# Mutations in an antibody Fv directed at Wsv412

The target was Wsv412 from Whispovirus: MEDLKSTIERVYEERVENLEQWTNTVEEEERTVSAIDSVLEEQKRALDAWEAAIKERDNAADAKTRKELINTWIAERETSEKRRKEATSTNNQLKNQMSSLVNTTKTLKEKYNKYYRRSAILNMQYINNKRDYEASQFWVYTNNA

The starting Fv, numbered sequentially along each chain, was: VH: QVQLQHSGGGLEQPGGSLRISCAASGFTSSYSYFSWVRQAPGKGLQWVSTIYGGVDEIHYADSVRGRFTVSRDTSKNMVYLQMNSLRVEDTALYYCVKKERRFQFWGQGTLVTVSS VL: DIQMTQSPATLSVSPGETVTLSCRASQSVGYGLAWYRHKAGQAPMILVSGGSIRQSGAPARFSGSGYGTEFTLTITSLQSEDFAVYYCLQDRPISPTFGQGTKVEVK

Modelled complex:
């Protein structure tokens, strides 16, 4: 009785800890998505600005300057794209962790229900033998948890 | 934009029951968290319960555990709070709160009054 | 449960002033603290989360700081809409708790 009750309580605490990890992981994933969106916005604005700057220098006297502008844009694009790919990889890892946490929650809920049903059977056996033992502390505890 | 519409509320006697609800309009993720937060007259804010989407966990403040039940109809974007065994101290303005990707949206609240 | 204590309980100030509100936790909450502004007749508005992260829609005059058990919210150049009650919240998933609130009122 007491060992089974402590096991049910321990499994419940594991569900609680998994929930804390879930909430932290979801918040981190949200921040990572926002970071990806921010890089995409930055890239869109930069493309428009660089296209305008390059077009303004569309004559032979400006050819060296145009080449320097294009090379600078390429370098900036490569840097921001590396940041985007790293954030995307992180986001995929977080999504996998979220999926794992969902599966762990399901497993812990099944485990909790299994021990709870076992305790209900044992409590009925105990009640049959000790009929006056009103609302065994275990039964009252588990129905209110 | 997400908007939260409250319904239900009203006057009940101690020991009675009441159900209040909250409808979310707009996009709602399967990972959305919905909370109930209440404010008794002349008092501060108090967390009541949260339903965690995705993992399907529901947790309650000690003061309401065993008496209140949260449920969710995801097809209708509805969250419900079933309040049983009402007490005078449950009298409050009840807010529905949604958290979706760092945004937090509050309804305007619905009043629940418990008096004899 | 973690108890949150706000100070001062009431603050009487004039528009344009800079104010600092305090929130103390009975045990460490790390960065798990949010600040809310609650104007009469309106729903609460989140200002800061994670101790210091200003939320979308919150004016730039709001800034939060702190870690562990001690947190502050600073409002620079206080505006008419800032005369309200402010709450801190430790936002642990299982048992979040609000402070009792700080009322900021016009002098």
């Amino acid at each position: 009785m007491e060992d089974l009750k402590s096991t049910i309580e321990r499994v419940y605490e594991e569900r609680v800890e998994n929930l804390e990890q879930w909430t932290n992981t979801v918040e981190e994933e949200e921040r990572t998505v926002s970071a990806i969106d921010s890089v995409l916005e930055e890239q869109k604005r930069a493309l428009d600005a660089w296209e305008a700057a390059i077009k303004e220098r569309d004559n032979a006297a400006d050819a060296k300057t145009r080449k320097e502008l294009i090379n600078t844009w390429i370098a900036e694009r490569e840097t921001s794209e590396k940041r985007r790919k790293e954030a995307t990889s992180t986001n995929n890892q977080l999504k996998n962790q979220m999926s794992s946490l969902v599966n762990t929650t399901k497993t812990l809920k099944e485990k909790y229900n299994k021990y709870y049903r076992r305790s209900a059977i044992l409590n009925m056996q105990y009640i049959n033998n000790k009929r006056d033992y009103e609302a065994s502390q275990f039964w009252v505890y588990t129905n209110n948890a | 934009q997400v908007q939260l519409q409250h319904s239900g509320g009203g006057l009940e006697q101690p020991g009675g029951s009441l159900r209040i609800s909250c409808a979310a309009s707009g996009f709602t993720s399967s990972y959305s968290y919905f909370s109930w937060v209440r404010q008794a007259p002349g008092k501060g804010l108090q967390w009541v319960s949260t339903i965690y989407g995705g993992v399907d966990e529901i947790h309650y403040a000690d003061s309401v555990r065993g008496r209140f039940t949260v449920s969710r109809d995801t097809s209708k974007n509805m969250v419900y709070l079933q309040m049983n065994s009402l007490r005078v101290e449950d009298t409050a303005l009840y807010y529905c709160v949604k958290k979706e990707r760092r945004f937090q949206f509050w309804g305007q609240g619905t009043l629940v009054t418990v008096s004899s | 449960d973690i108890q949150m204590t706000q100070s001062p309980a009431t603050l009487s100030v004039s528009p344009g002033e800079t104010v600092t509100l305090s929130c103390r936790a009975s045990q460490s909450v790390g960065y798990g603290l949010a600040w809310y502004r609650h104007k009469a007749g309106q729903a609460p508005m989140i200002l800061v989360s994670g101790g210091s992260i200003r939320q979308s829609g919150a004016p730039a005059r709001f800034s939060g700081s702190g870690y562990g058990t001690e947190f502050t919210l600073t409002i620079t150049s206080l505006q008419s809409e800032d005369f309200a009650v402010y709450y801190c919240l430790q936002d642990r998933p299982i048992s979040p708790t609000f402070g009792q609130g700080t009322k900021v009122e016009v002098k």

All structures and binding effects were computed rather than measured.

## Step 1: heavy-chain S30R and Y31R, light-chain G30Q

These mutations were computed to be strongly unfavorable, and the starting design remained the parent. Heavy-chain Y31 had rested against target W22 and M98, whereas the other two positions had no stable contact. The variant could not be placed reliably, leaving the cause unresolved.

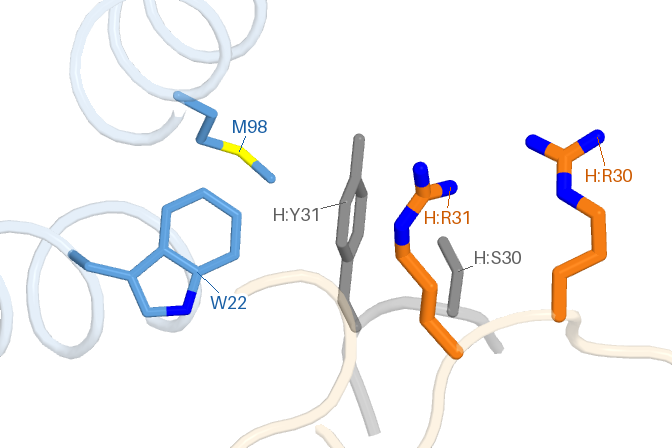
Heavy-chain Y31R and S30R overlaid on the parent's pose near target W22 and M98, with old side chains gray, new ones orange and target residues blue. Only one of the repeated predictions is pictured each time, with dashes for its possible hydrogen bonds; the description keeps to bonds found in a majority of the models.

## Step 2: heavy-chain F103M, light-chain D91A

The pair gave a predicted loss and was discarded. Neither original residue had consistently touched the target, and the variant's pose was uncertain, so contacts offered no explanation.

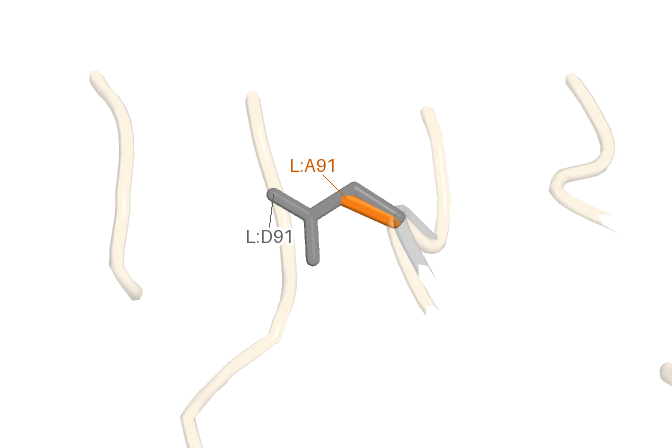
Light-chain D91A overlaid on the parent's pose, with no target residue near enough to draw.

## Step 3: heavy-chain Y33E and R102L, light-chain R92F

A large predicted loss left the parent in place. Heavy-chain Y33 had lain against target W22 and T23, the backbone of heavy-chain R102 had hydrogen-bonded to target E30, and light-chain R92 had formed a salt bridge with target E20. No dependable pose emerged, but removing two positive charges and adding a negative one plausibly suited this acidic helix poorly.

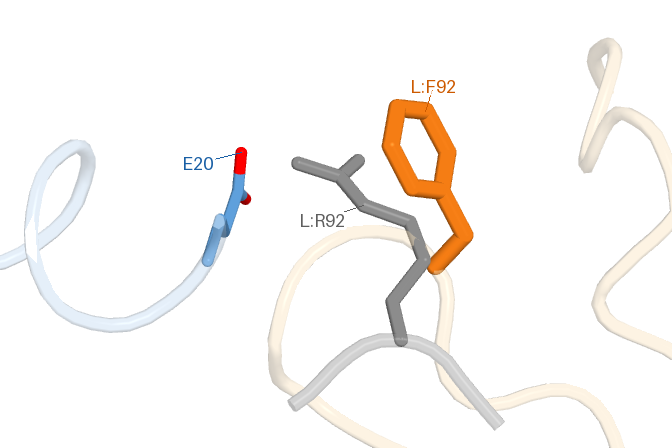
Light-chain R92F overlaid on the parent's pose beside target E20.

## Step 4: heavy-chain Y52H and E57D, light-chain P93M

This combination was computed to be highly unfavorable and was dropped. Heavy-chain Y52 had covered target L19 and T23, heavy-chain E57 had paired with target R15 while touching L19 and T105, and light-chain P93 had met target E20. The smaller histidine and aspartate may have fallen short of their partners, although no reliable model confirmed this.

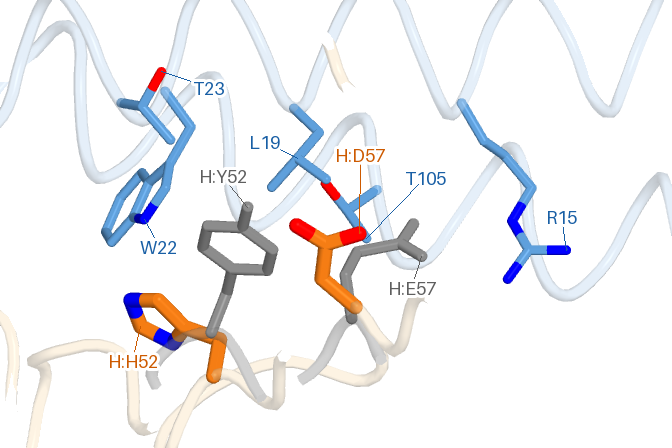
Heavy-chain E57D and Y52H overlaid on the parent's pose near target R15, L19, T23 and T105.

## Step 5: heavy-chain Y31R and G53V, light-chain G32R

These mutations produced a large predicted gain, and the variant became the parent. Heavy-chain R31 kept tyrosine's contact with target M98, exchanged W22 for V26 and added a salt bridge to E29. Light-chain R32, replacing an unengaged glycine, hydrogen-bonded to target T23, N24 and the E20 backbone. Heavy-chain position 53 lost a faint contact with target W22, and heavy-chain Y33 left target W22 and T23.

Arginine's aliphatic stem and charged tip probably suited this mixed nonpolar and acidic surface, but no single mutation could be credited.

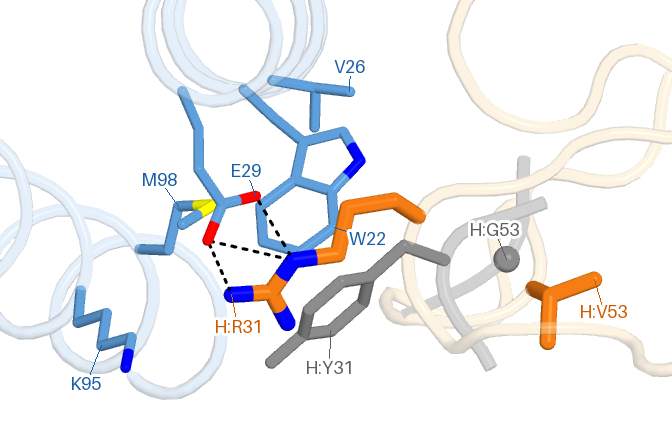
Heavy-chain Y31R and G53V with target W22, V26, E29 and M98.

## Step 6: heavy-chain Y33S, light-chain I94V

The pair was computed to be favorable and was carried forward. Heavy-chain position 33 lacked a stable contact before and after, and light-chain V94 met target V16 as isoleucine had. Smaller side chains may have eased crowding, but the contacts did not explain the gain.

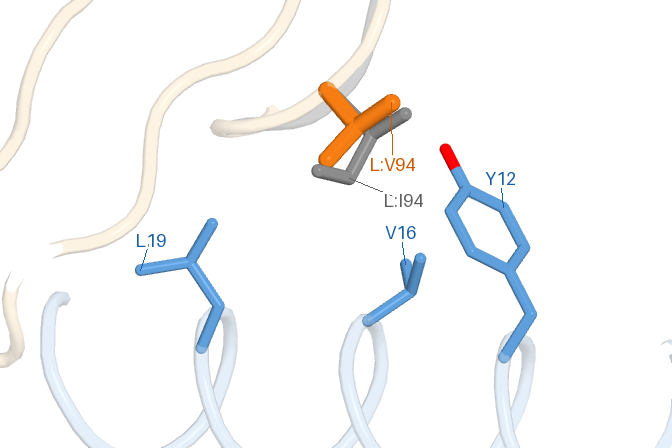
Light-chain I94V with target Y12, V16 and L19.

## Step 7: heavy-chain G54I and H59N, light-chain P93Y

The result was a large predicted loss, and the parent was retained. Heavy-chain G54 had grazed target W22 and V102, heavy-chain H59 had leaned on target Y12, and light-chain P93 had fitted against target L19, E20 and T23. Bulk in place of glycine and proline may have crowded the interface or reshaped the loops, though the variant's placement was uncertain.

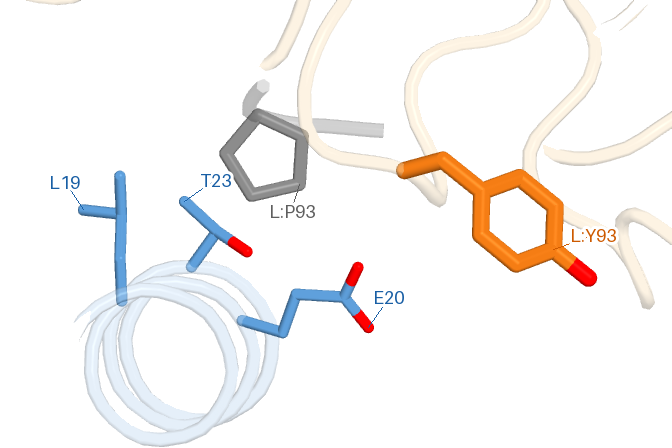
Light-chain P93Y overlaid on the parent's pose near target L19, E20 and T23.

## Step 8: heavy-chain Y52R and D56G

The two mutations were computed to be unfavorable and were not kept. Heavy-chain R52 still touched target T23 but no longer L19, which an aromatic ring probably covered better. Heavy-chain G56 preserved the backbone hydrogen bond to target K109 without aspartate's salt bridge. Neighboring heavy-chain V55 also lost target V102.

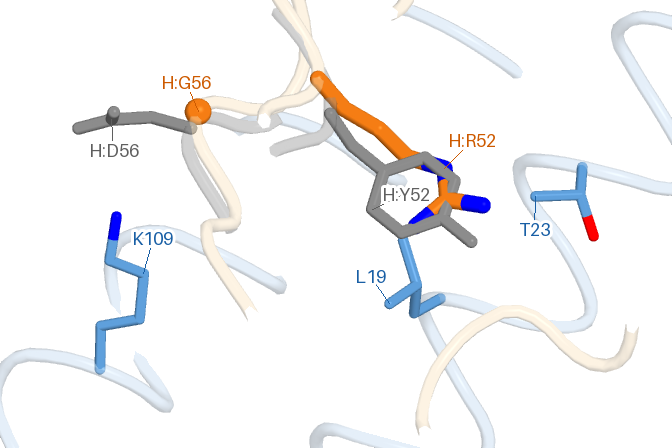
Heavy-chain Y52R and D56G with target L19, T23 and K109.

## Step 9: heavy-chain V55Y and R101K, light-chain R92Y

This set was rejected with a large predicted loss. Heavy-chain V55 had nestled among target W22, V102 and T105. Tyrosine traded V102 for L19 and hydrogen-bonded to target N18, T105 and the L19 backbone. Its bulk may have disturbed its neighbors, since heavy-chain Y52 lost target T23 and heavy-chain E57 exchanged target L19 for K109.

Heavy-chain K101 still touched target E30 but lacked arginine's salt bridge. Light-chain position 92 went from grazing target E20 to resting on V16.

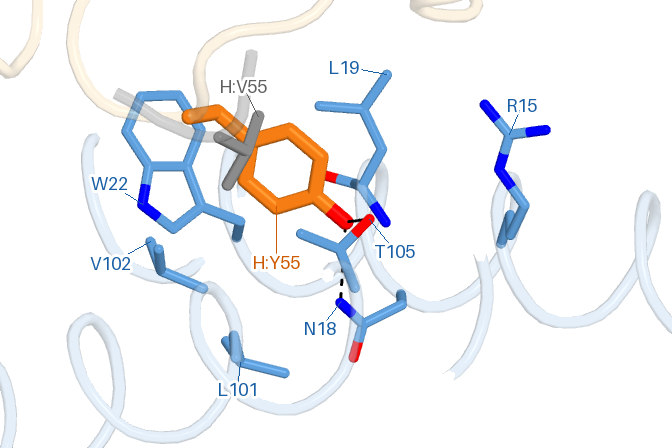
Heavy-chain V55Y with target N18, L19, W22, V102 and T105.

## Step 10: heavy-chain R31Y and R102W

The pair was computed to be strongly unfavorable, so the parent stood. In an altered pose, heavy-chain Y31 touched target T23 and V26 instead of V26 and M98, and heavy-chain W102 made no lasting contact. The arginines' salt bridges to target E29 and E30 both disappeared, suggesting that they had helped orient the Fv.

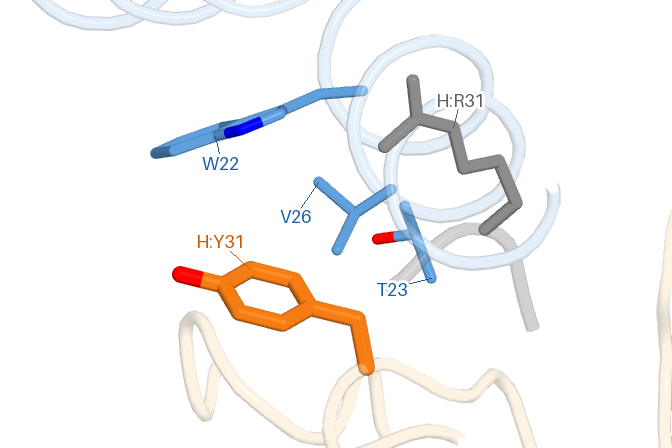
Heavy-chain R31Y near target W22, T23 and V26, with the parent overlaid on the variant's pose.

## Step 11: heavy-chain Y52W and E57N

A large predicted loss ruled these mutations out. Heavy-chain W52 retained tyrosine's contacts with target L19 and T23. The shorter, neutral heavy-chain N57 kept target L19 but lost T105 and the R15 salt bridge, a plausible though unisolated cause. The backbone hydrogen bond from heavy-chain D56 to target K109 also vanished, as did the packing of heavy-chain R101 against target E30.

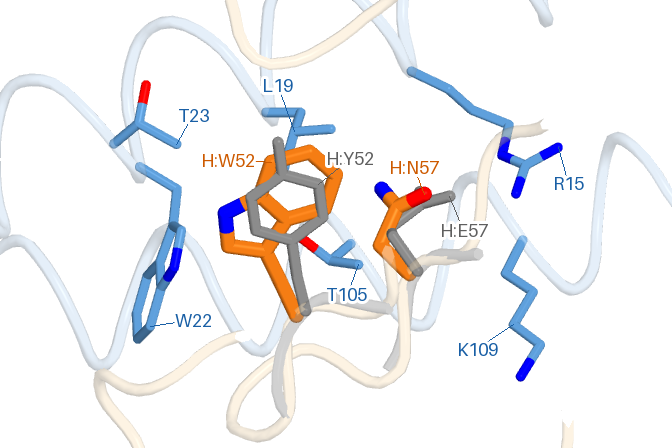
Heavy-chain E57N and Y52W with target R15, L19, T23, T105 and K109.

## Step 12: heavy-chain R31Y, V53P and F103E

The variant was computed to be highly unfavorable and was set aside. Heavy-chain Y31 kept target V26 but lost M98 and the E29 salt bridge. At two previously unengaged positions, heavy-chain P53 met target T23 and heavy-chain E103 brushed target R31. The pose changed, as in step 10, consistent with an anchoring role for heavy-chain R31.

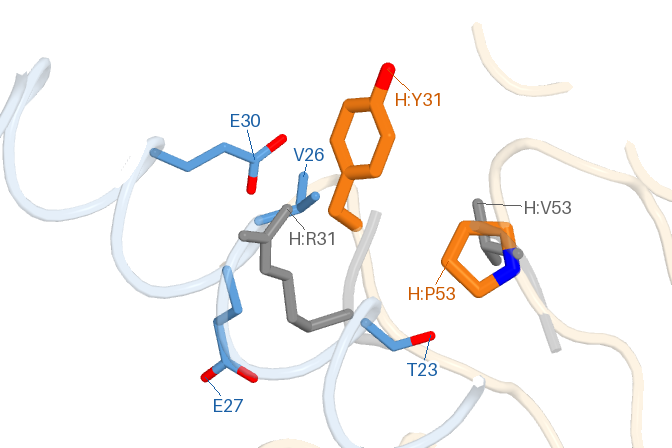
Heavy-chain R31Y and V53P near target T23, V26, E27 and E30, with the parent overlaid on the variant's pose.

## Step 13: heavy-chain D56Y and H59V, light-chain R32S

These mutations were computed to be roughly neutral and were not adopted. Heavy-chain Y56 lost the salt bridge to target K109, kept the backbone hydrogen bond and reached target V102. Heavy-chain V59 only skimmed target Y12 and L19, and light-chain S32 made none of arginine's hydrogen bonds.

Meanwhile, heavy-chain R65 gained a hydrogen bond to target Y12, and heavy-chain R101 a salt bridge to target E29. The lost interactions were apparently either dispensable or compensated.

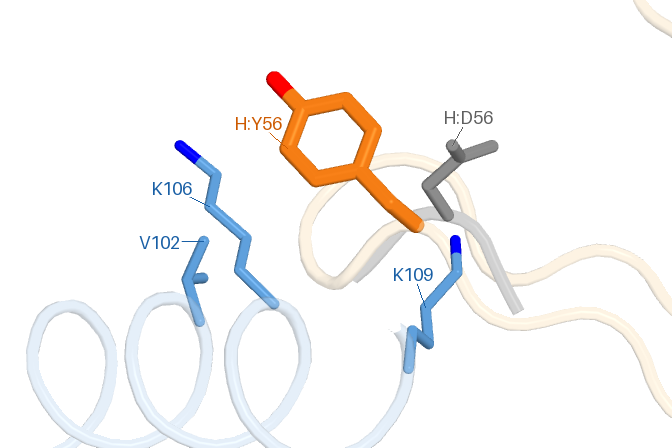
Heavy-chain D56Y with target V102, K106 and K109.

## Step 14: heavy-chain R31G, light-chain R32H and V94I

The combination brought a large predicted loss and was discarded. It removed both arginines acquired in step 5 and restored isoleucine where light-chain V94 had met target V16. No trustworthy pose resulted. Because light-chain R32 had been replaceable in step 13, losing the hold of heavy-chain R31 on target V26, E29 and M98 seemed the likelier cause.

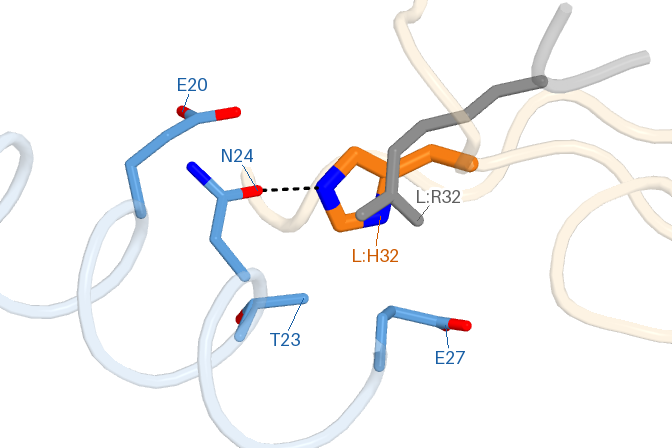
Light-chain R32H with target E20, T23, N24 and E27.

## The final design

The best design came from step 6 and carried heavy-chain Y31R, Y33S and G53V with light-chain G32R and I94V. It showed a large predicted gain over the start, with an interface modelled at moderate confidence.

Its sequence was: VH: QVQLQHSGGGLEQPGGSLRISCAASGFTSSRSSFSWVRQAPGKGLQWVSTIYVGVDEIHYADSVRGRFTVSRDTSKNMVYLQMNSLRVEDTALYYCVKKERRFQFWGQGTLVTVSS VL: DIQMTQSPATLSVSPGETVTLSCRASQSVGYRLAWYRHKAGQAPMILVSGGSIRQSGAPARFSGSGYGTEFTLTITSLQSEDFAVYYCLQDRPVSPTFGQGTKVEVK

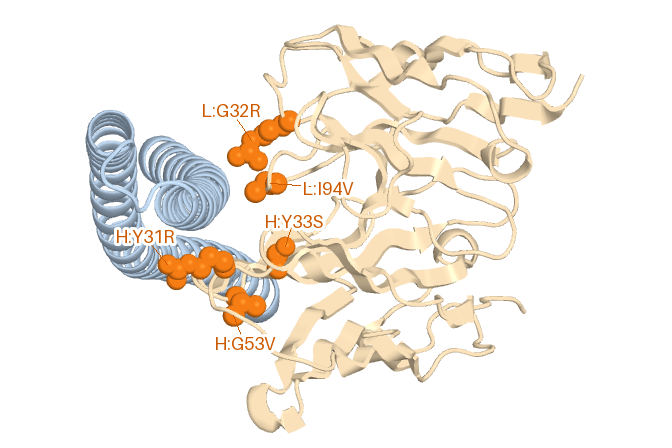
The final complex, with the target pale blue, the binder pale orange and side chains differing from the start as orange spheres.

## What the predictions favored

The predictions favored arginines facing the target's acidic patch: heavy-chain R31 at target E29, V26 and M98, and heavy-chain R101 and R102 at target E30. The second heavy-chain binding loop fared best with aromatic Y52 over target L19 and T23, compact V55 among target W22, V102 and T105, and the long acidic E57 reaching target R15. Small nonpolar light-chain P93 and V94 covered the target helix from V16 to T23.

Heavy-chain D56 and H59 and light-chain R32 made contacts but tolerated joint replacement. Combinations to avoid were those that removed the heavy-chain interface arginines, shortened heavy-chain E57, or added bulk at heavy-chain G54 and V55 or light-chain P93. Because every step changed several residues, these preferences remained inferences.